The target was a probable 4-hydroxybenzoyl-CoA thioesterase from Lentisphaera.

Target sequence: MKTSSFSKTYIVRLHETDLGGIVHHSNYFHWIEETEYALFDHIGEEVVGEFDESLEGSGWPRSEMNVKFVQPVKFRDEIRVDLSIKRIRSAAIVYQVDMFRLNKDGSEDKVLTGNYTATCCLYDGTFQKPPRVIPIPDSFLVKIAAV

Starting minibinder sequence: GERVTRRYGDSMEIEAEVDGDQIAAQATVRSPRLSEPVRLRILMDSSGDSIEDAVDQARYLGRAALRLARRR

Predicted starting complex, target first:
Amino acid sequence: MKTSSFSKTYIVRLHETDLGGIVHHSNYFHWIEETEYALFDHIGEEVVGEFDESLEGSGWPRSEMNVKFVQPVKFRDEIRVDLSIKRIRSAAIVYQVDMFRLNKDGSEDKVLTGNYTATCCLYDGTFQKPPRVIPIPDSFLVKIAAV
Amino acid sequence: GERVTRRYGDSMEIEAEVDGDQIAAQATVRSPRLSEPVRLRILMDSSGDSIEDAVDQARYLGRAALRLARRR
């Protein structure tokens, strides 16, 4: 039985580090977000639907995030972000995220682990009403879980 | 590892297996409106979830596929 996960790699850039030469933790969240967007591109889904004044837009705001920073990373480290689905609810997906530094000798060091929840919502294009939580469309569920 | 198979009529079969610290589950969905079976997978953490939790998740995914097929 094949496992299902999605991965993307990054090279740590100089501007992502602080004066101590170590990646500021905000950049871990940017990599997680970029990986989620790449997953949506892979399955042919839009992360955020377009708005106009006559139509509602959709989105996946992150409602909860719990991560552990295991090791620091530095300029020019190669990082792999692994996303997998930990749990599906009627209107939310809980993602498992794991990050690894890929070493030149082929070994890997875990640098972050955790989970986060993305909630399926509709936004009013006028922004005069709060977003509504809606059930995940069946087409999305089939695409994200397809073998 | 521990393994289960559940059948729900002619339309869906769930297979789930514990493999180390993970539980893998797959739904296979069949319908006269589908030219071939649809397969859906989820991977869960065995330390916090049971094999029955994984079966339930795969069944939820399979039901989504059945609803989509029946609307065609």

Every structure and every shift in binding here came from computation, not from experiment.

## Round 1

We began with R41E+Q57D+L61I, and predicted affinity was far lower than for the starting design. On the binder's fourth strand, R41 had hydrogen-bonded to the backbone of target K2 and A145, while Q57 and L61 on its helix had rested against target I88. The variant could not be placed reliably, so its contacts were unknown.

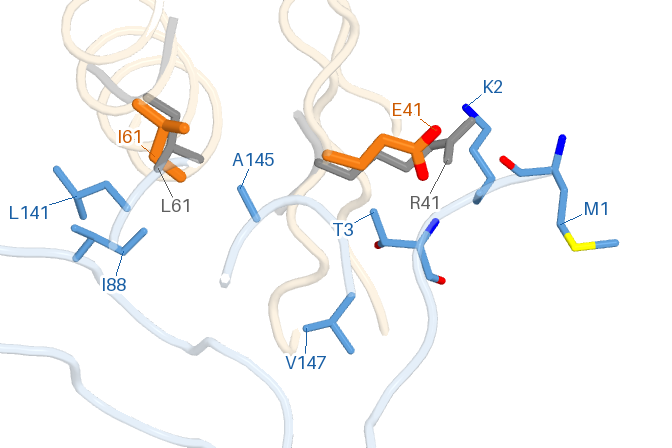
R41E and L61I near target K2, I88 and A145, with old side chains in gray, new ones in orange and target residues in blue. In every panel, a dashed line is a polar contact in that particular model; the text follows the consensus of the predictions, so the two can differ.

## Round 2

R41K+A65L+R67Q was predicted to weaken binding sharply. Lysine kept the charge at binder position 41, but glutamine could not reproduce R67's salt bridge to target D138, and leucine added bulk where A65 had grazed target V142. With no trustworthy complex, the cause stayed open.

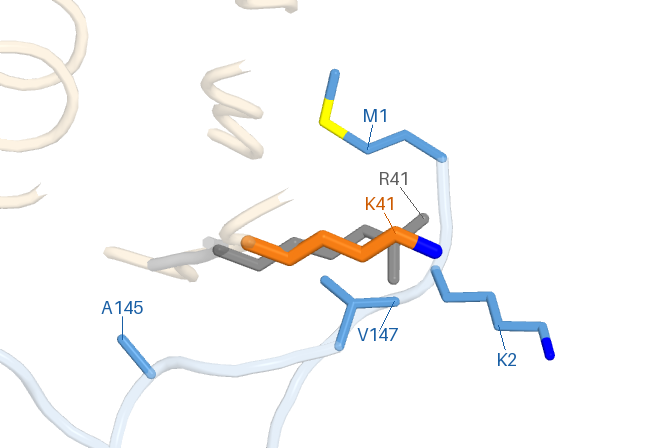
R41K, overlaid on the earlier pose, near target K2, A145 and V147.

## Round 3

With A24V+R41W+M44N, predicted affinity was again much lower. Binder W41 kept the backbone hydrogen bond to target A145 but traded target K2 and V147 for T3, S4 and A146. Binder R39 also let go of target V147, while positions 24 and 44 stayed at the fringe.

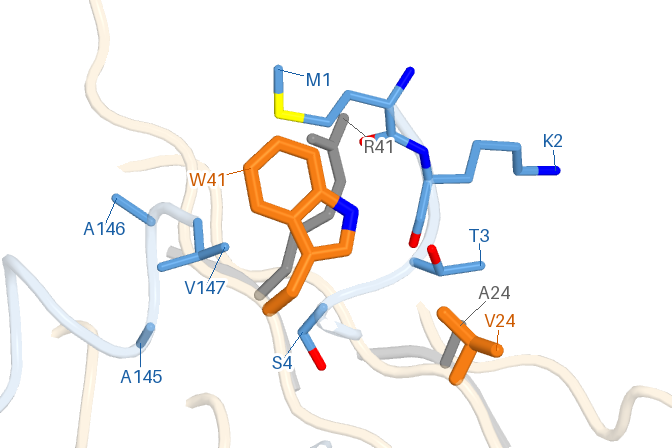
R41W and A24V near target K2, T3, S4 and A146.

## Round 4

R41Y+L61V+A64L gave a far lower predicted affinity too. The tyrosine lay against target S4 and A146. On the binder's helix, the shorter V61 kept target A145 but lost I88 and L141, and L64 lost target D138. A looser hydrophobic fit may have contributed.

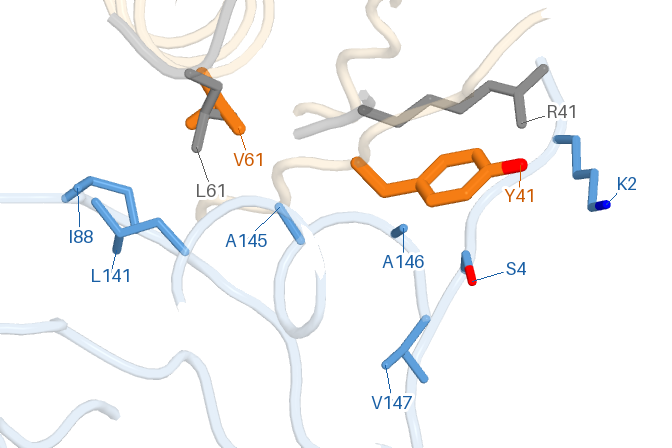
R41Y and L61V with target S4, I88, L141, A145 and A146.

## Round 5

Next came L40Y+R41H+Q57A, predicted to weaken binding greatly. Binder L40 had nestled against target V142 and A145, where tyrosine may have been too large, and alanine lacked Q57's amide for bonding to target I88's backbone. No dependable binding mode emerged to check either idea.

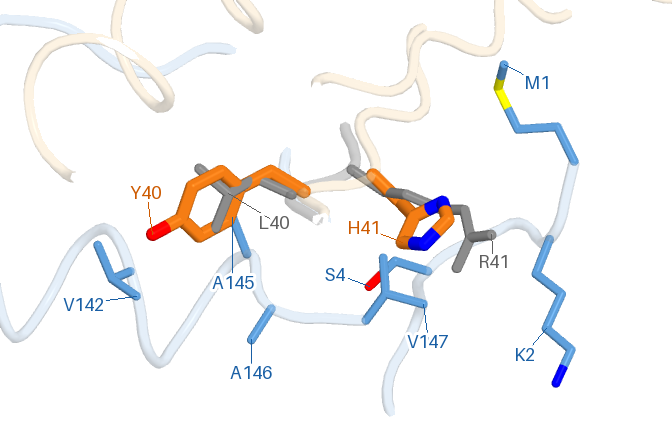
R41H and L40Y, superimposed on the earlier pose, near target K2, V142 and A145.

## Round 6

For Q26M+D53T+Y60W, predicted affinity was far lower. Yet binder M26 settled onto target V147, T53 still skimmed target R87, and W60 added target R89 and S90 to the tyrosine's partners, I88 and L141. The contacts did not explain this loss.

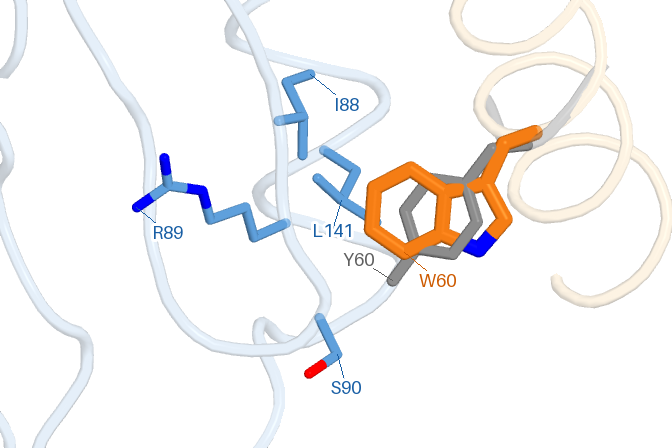
Y60W beside target I88, R89, S90 and L141.

## Round 7

A16L+L43V+L61Q was predicted to weaken binding severely, and its placement was uncertain. Binder A16 had brushed target M1, and L43 had touched target T3. Binder L61 had filled a nonpolar patch of target I88, L141 and A145, plausibly a costly place for glutamine's polar amide.

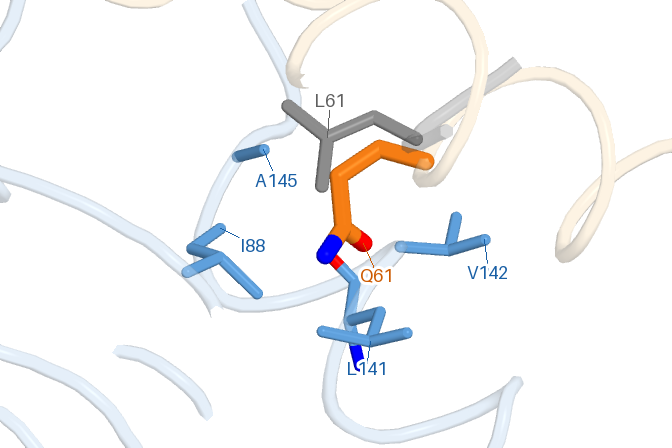
L61Q, laid onto the earlier pose, among target I88, L141, V142 and A145.

## Round 8

Predicted affinity was much lower with R41F+L43I+Y60T. Binder F41 met target M1 but lost the hydrogen bond to K2, while I43 touched target T3 and S4. On the helix, T60 made no lasting contact, perhaps being too short to reach target I88.

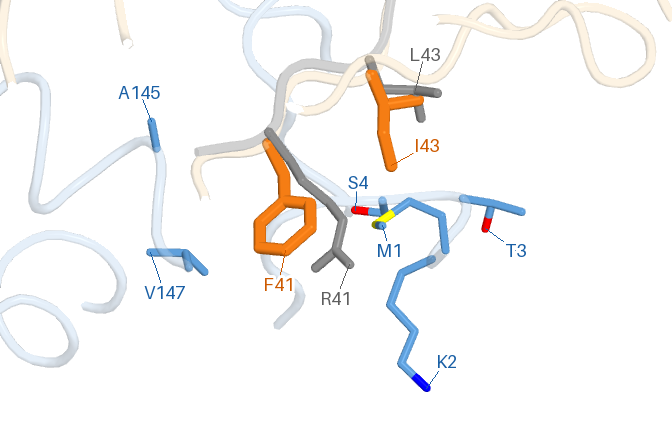
R41F and L43I near target M1, K2, T3 and S4.

## Round 9

A25L+Q26K+M44A was also predicted to weaken binding greatly, and yielded no credible complex. These binder strand residues had done little: A25 had no stable partner, Q26 grazed target V147, and M44 grazed target K86 and R87. Those contacts offered no explanation. The starting design was still the current lead.

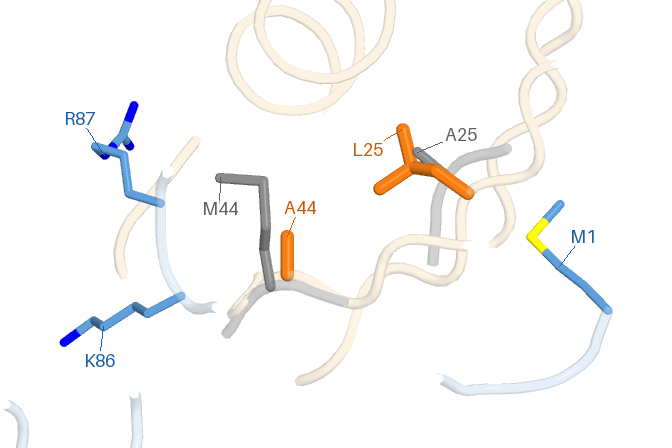
M44A and A25L, overlaid on the earlier pose, with target M1, K86 and R87.

## Round 10

R41N+I42V+L43R was predicted to strengthen binding, and it became the current lead. On the fourth strand, binder N41 kept the main-chain bond to target A145 and added side-chain hydrogen bonds to the backbone of target A145 and V147. Binder V42 held target I85 but released I88. Where leucine had merely touched target T3, R43 hydrogen-bonded to it, and its backbone paired with target I85.

Elsewhere, binder D21 gained a salt bridge to target K110, and binder Q22 and Q26 gained hydrogen bonds to target D98 and K2, respectively. This wider polar network probably outweighed losses such as binder R39's hold on target V147, though no single swap could be credited.

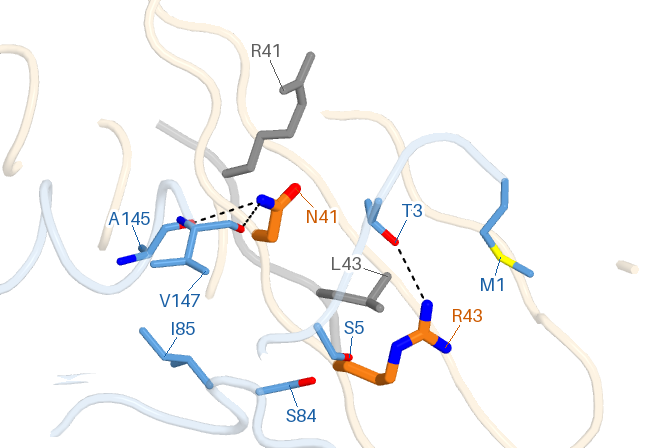
R41N and L43R with target T3, I85, A145 and V147.

## Round 11

Adding I14V+V38Y+Y60Q took predicted affinity higher still, and these swaps were carried forward too. Binder V38 had hardly reached target V142, whereas the larger tyrosine lay against it. Binder Q60 preserved contact with target I88, V14 stayed off the interface, and V42 shifted from target I85 to K86. The added nonpolar contact at position 38 may have helped, but it was never tested alone.

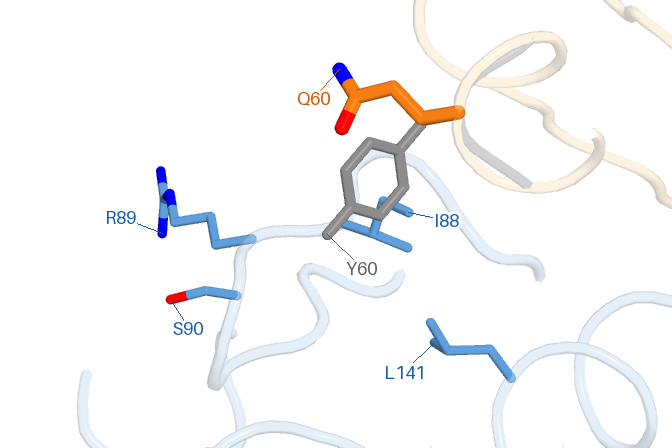
Y60Q beside target I88, R89, S90 and L141.

## Round 12

Against that new lead, L40Y+A64L+L68I was predicted to weaken binding sharply. Binder Y40 left target V142, reached I144 and hydrogen-bonded to L141's backbone, while the swapped helix residues both met target L141. Binder N41 lost its hydrogen bonds to target A145, suggesting that the added bulk disturbed the strand.

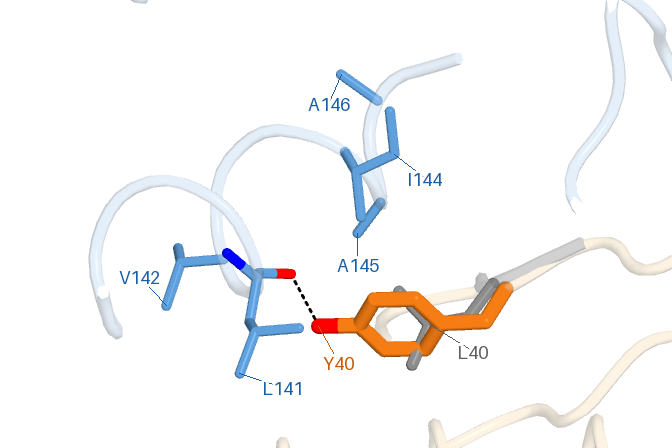
L40Y among target L141, V142, I144 and A145.

## Round 13

L40A+M44Q+A64I left predicted affinity about the same, so the current lead stood. Binder A40 gave up most of leucine's contact with target V142 and A145, while I64 stayed against target D138. New hydrogen bonds may have compensated: binder Q44 to target K86's backbone, Y38 to target V142's backbone, and R43 to target S5.

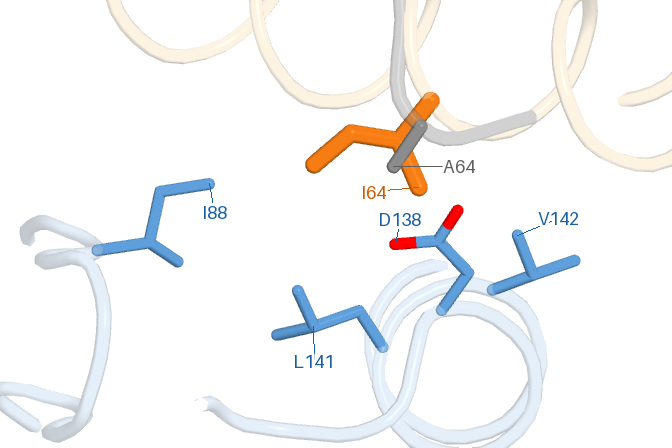
A64I near target I88, D138, L141 and V142.

## Round 14

With Q22E+A25L+Q26R, predicted affinity was far lower, and no reliable arrangement emerged. On the third strand, binder Q22 had hydrogen-bonded to target D98, which glutamate might repel. Binder Q26 had fitted against target M1 and T3 and bonded to K2's backbone, a fit arginine may have upset.

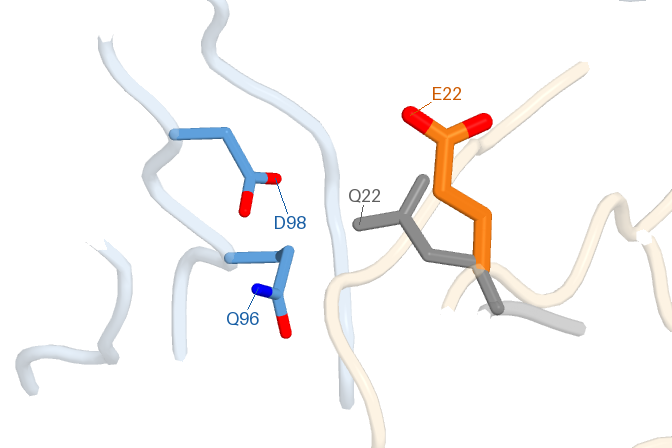
Q22E, superimposed on the earlier pose, near target Q96 and D98.

## Round 15

Q22K+V42A+Q57I was predicted to weaken binding greatly, even though binder K22 formed a salt bridge with target D98. The small A42 lost target K86, and I57 touched target R87 and I88 without glutamine's hydrogen bond. Binder R43 and D45 also lost their bonds to target T3 and Q96. Together, these losses apparently outweighed the new charge pair.

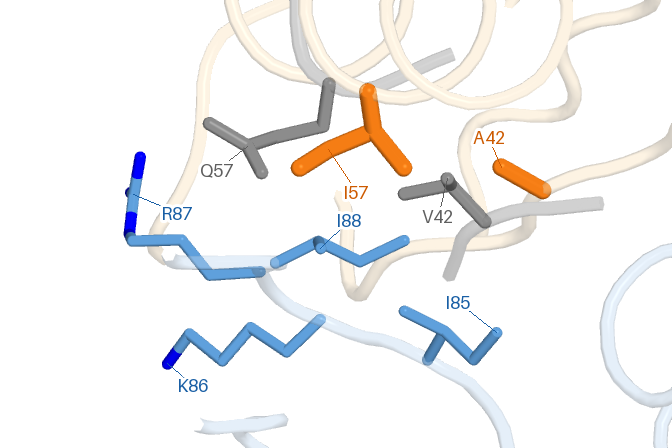
Q57I and V42A along target I85, K86, R87 and I88.

## Round 16

Predicted affinity was much lower for L40I+M44K+D49E. In a binder loop, D49 had formed salt bridges with target K86 and R87; E49 lost them despite carrying the same charge. Binder K44 bonded to target K86's backbone, but I40 only skimmed target A145. The whole binder shifted, giving up its links to target K110 and D98, so the damage probably extended beyond the swapped sites.

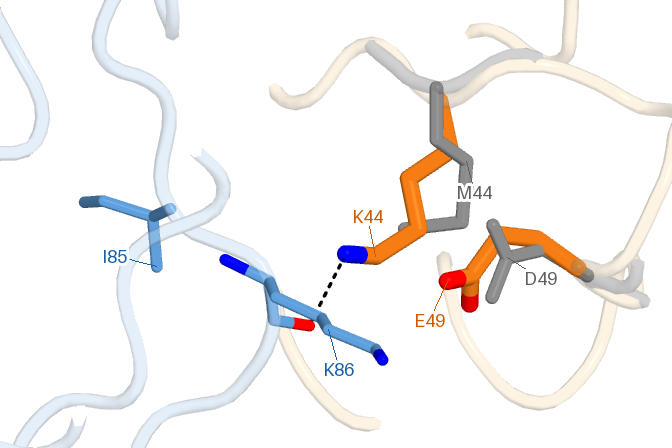
M44K and D49E near target I85 and K86, with the old binder laid onto the new pose.

## Round 17

L40M+R43Q+D45E was predicted to weaken binding severely. All three swaps altered working residues of the binder's fourth strand: L40 had covered target V142 and A145, while R43 and D45 had hydrogen-bonded to target T3 and Q96. Changing their reach may have spoiled that fit, but the modelled complex was too uncertain to tell.

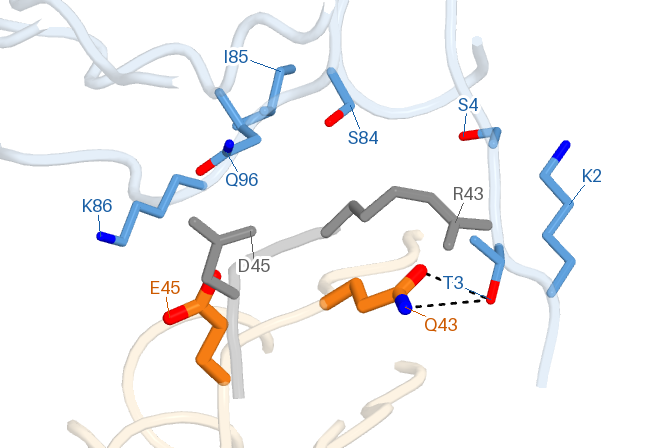
R43Q and D45E near target T3, I85, K86 and Q96.

## What the predictions favored

The best design overall came from round 11 and carried I14V+V38Y+R41N+I42V+L43R+Y60Q. Its predicted affinity was higher than the starting design's, and its interface was modelled with confidence.

Final sequence: GERVTRRYGDSMEVEAEVDGDQIAAQATVRSPRLSEPYRLNVRMDSSGDSIEDAVDQARQLGRAALRLARRR

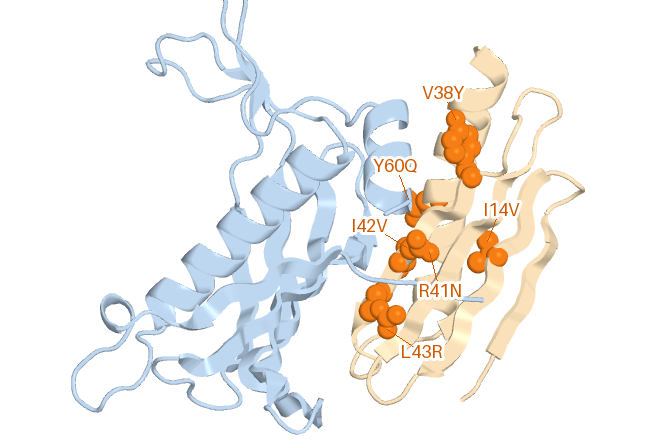
The final complex, with the target in pale blue, the binder in pale orange and side chains that differ from the start as orange spheres.

So what did this target want? The predictions favored a binder strand bonded to the backbone of target I85, A145 and V147, with polar N41 and R43 flanking a nonpolar V42. They favored hydrophobic cover over target I88, L141, V142 and A145, supplied by binder Y38, L40, L61 and L68, although alanine at 40 was tolerated in one combination.

Around that center, the favored design paired opposite charges: binder D21 with target K110, D49 with target K86 and R87, and R67 with target D138. Binder glutamines at 22, 26 and 57, along with D45, supplied hydrogen bonds.

The predictions disfavored combinations with an aromatic ring at binder position 40 or 41, or with replacements for Q22, Q26, Q57 or L61. Because swaps always came in threes, those warnings applied to combinations more firmly than to any one residue.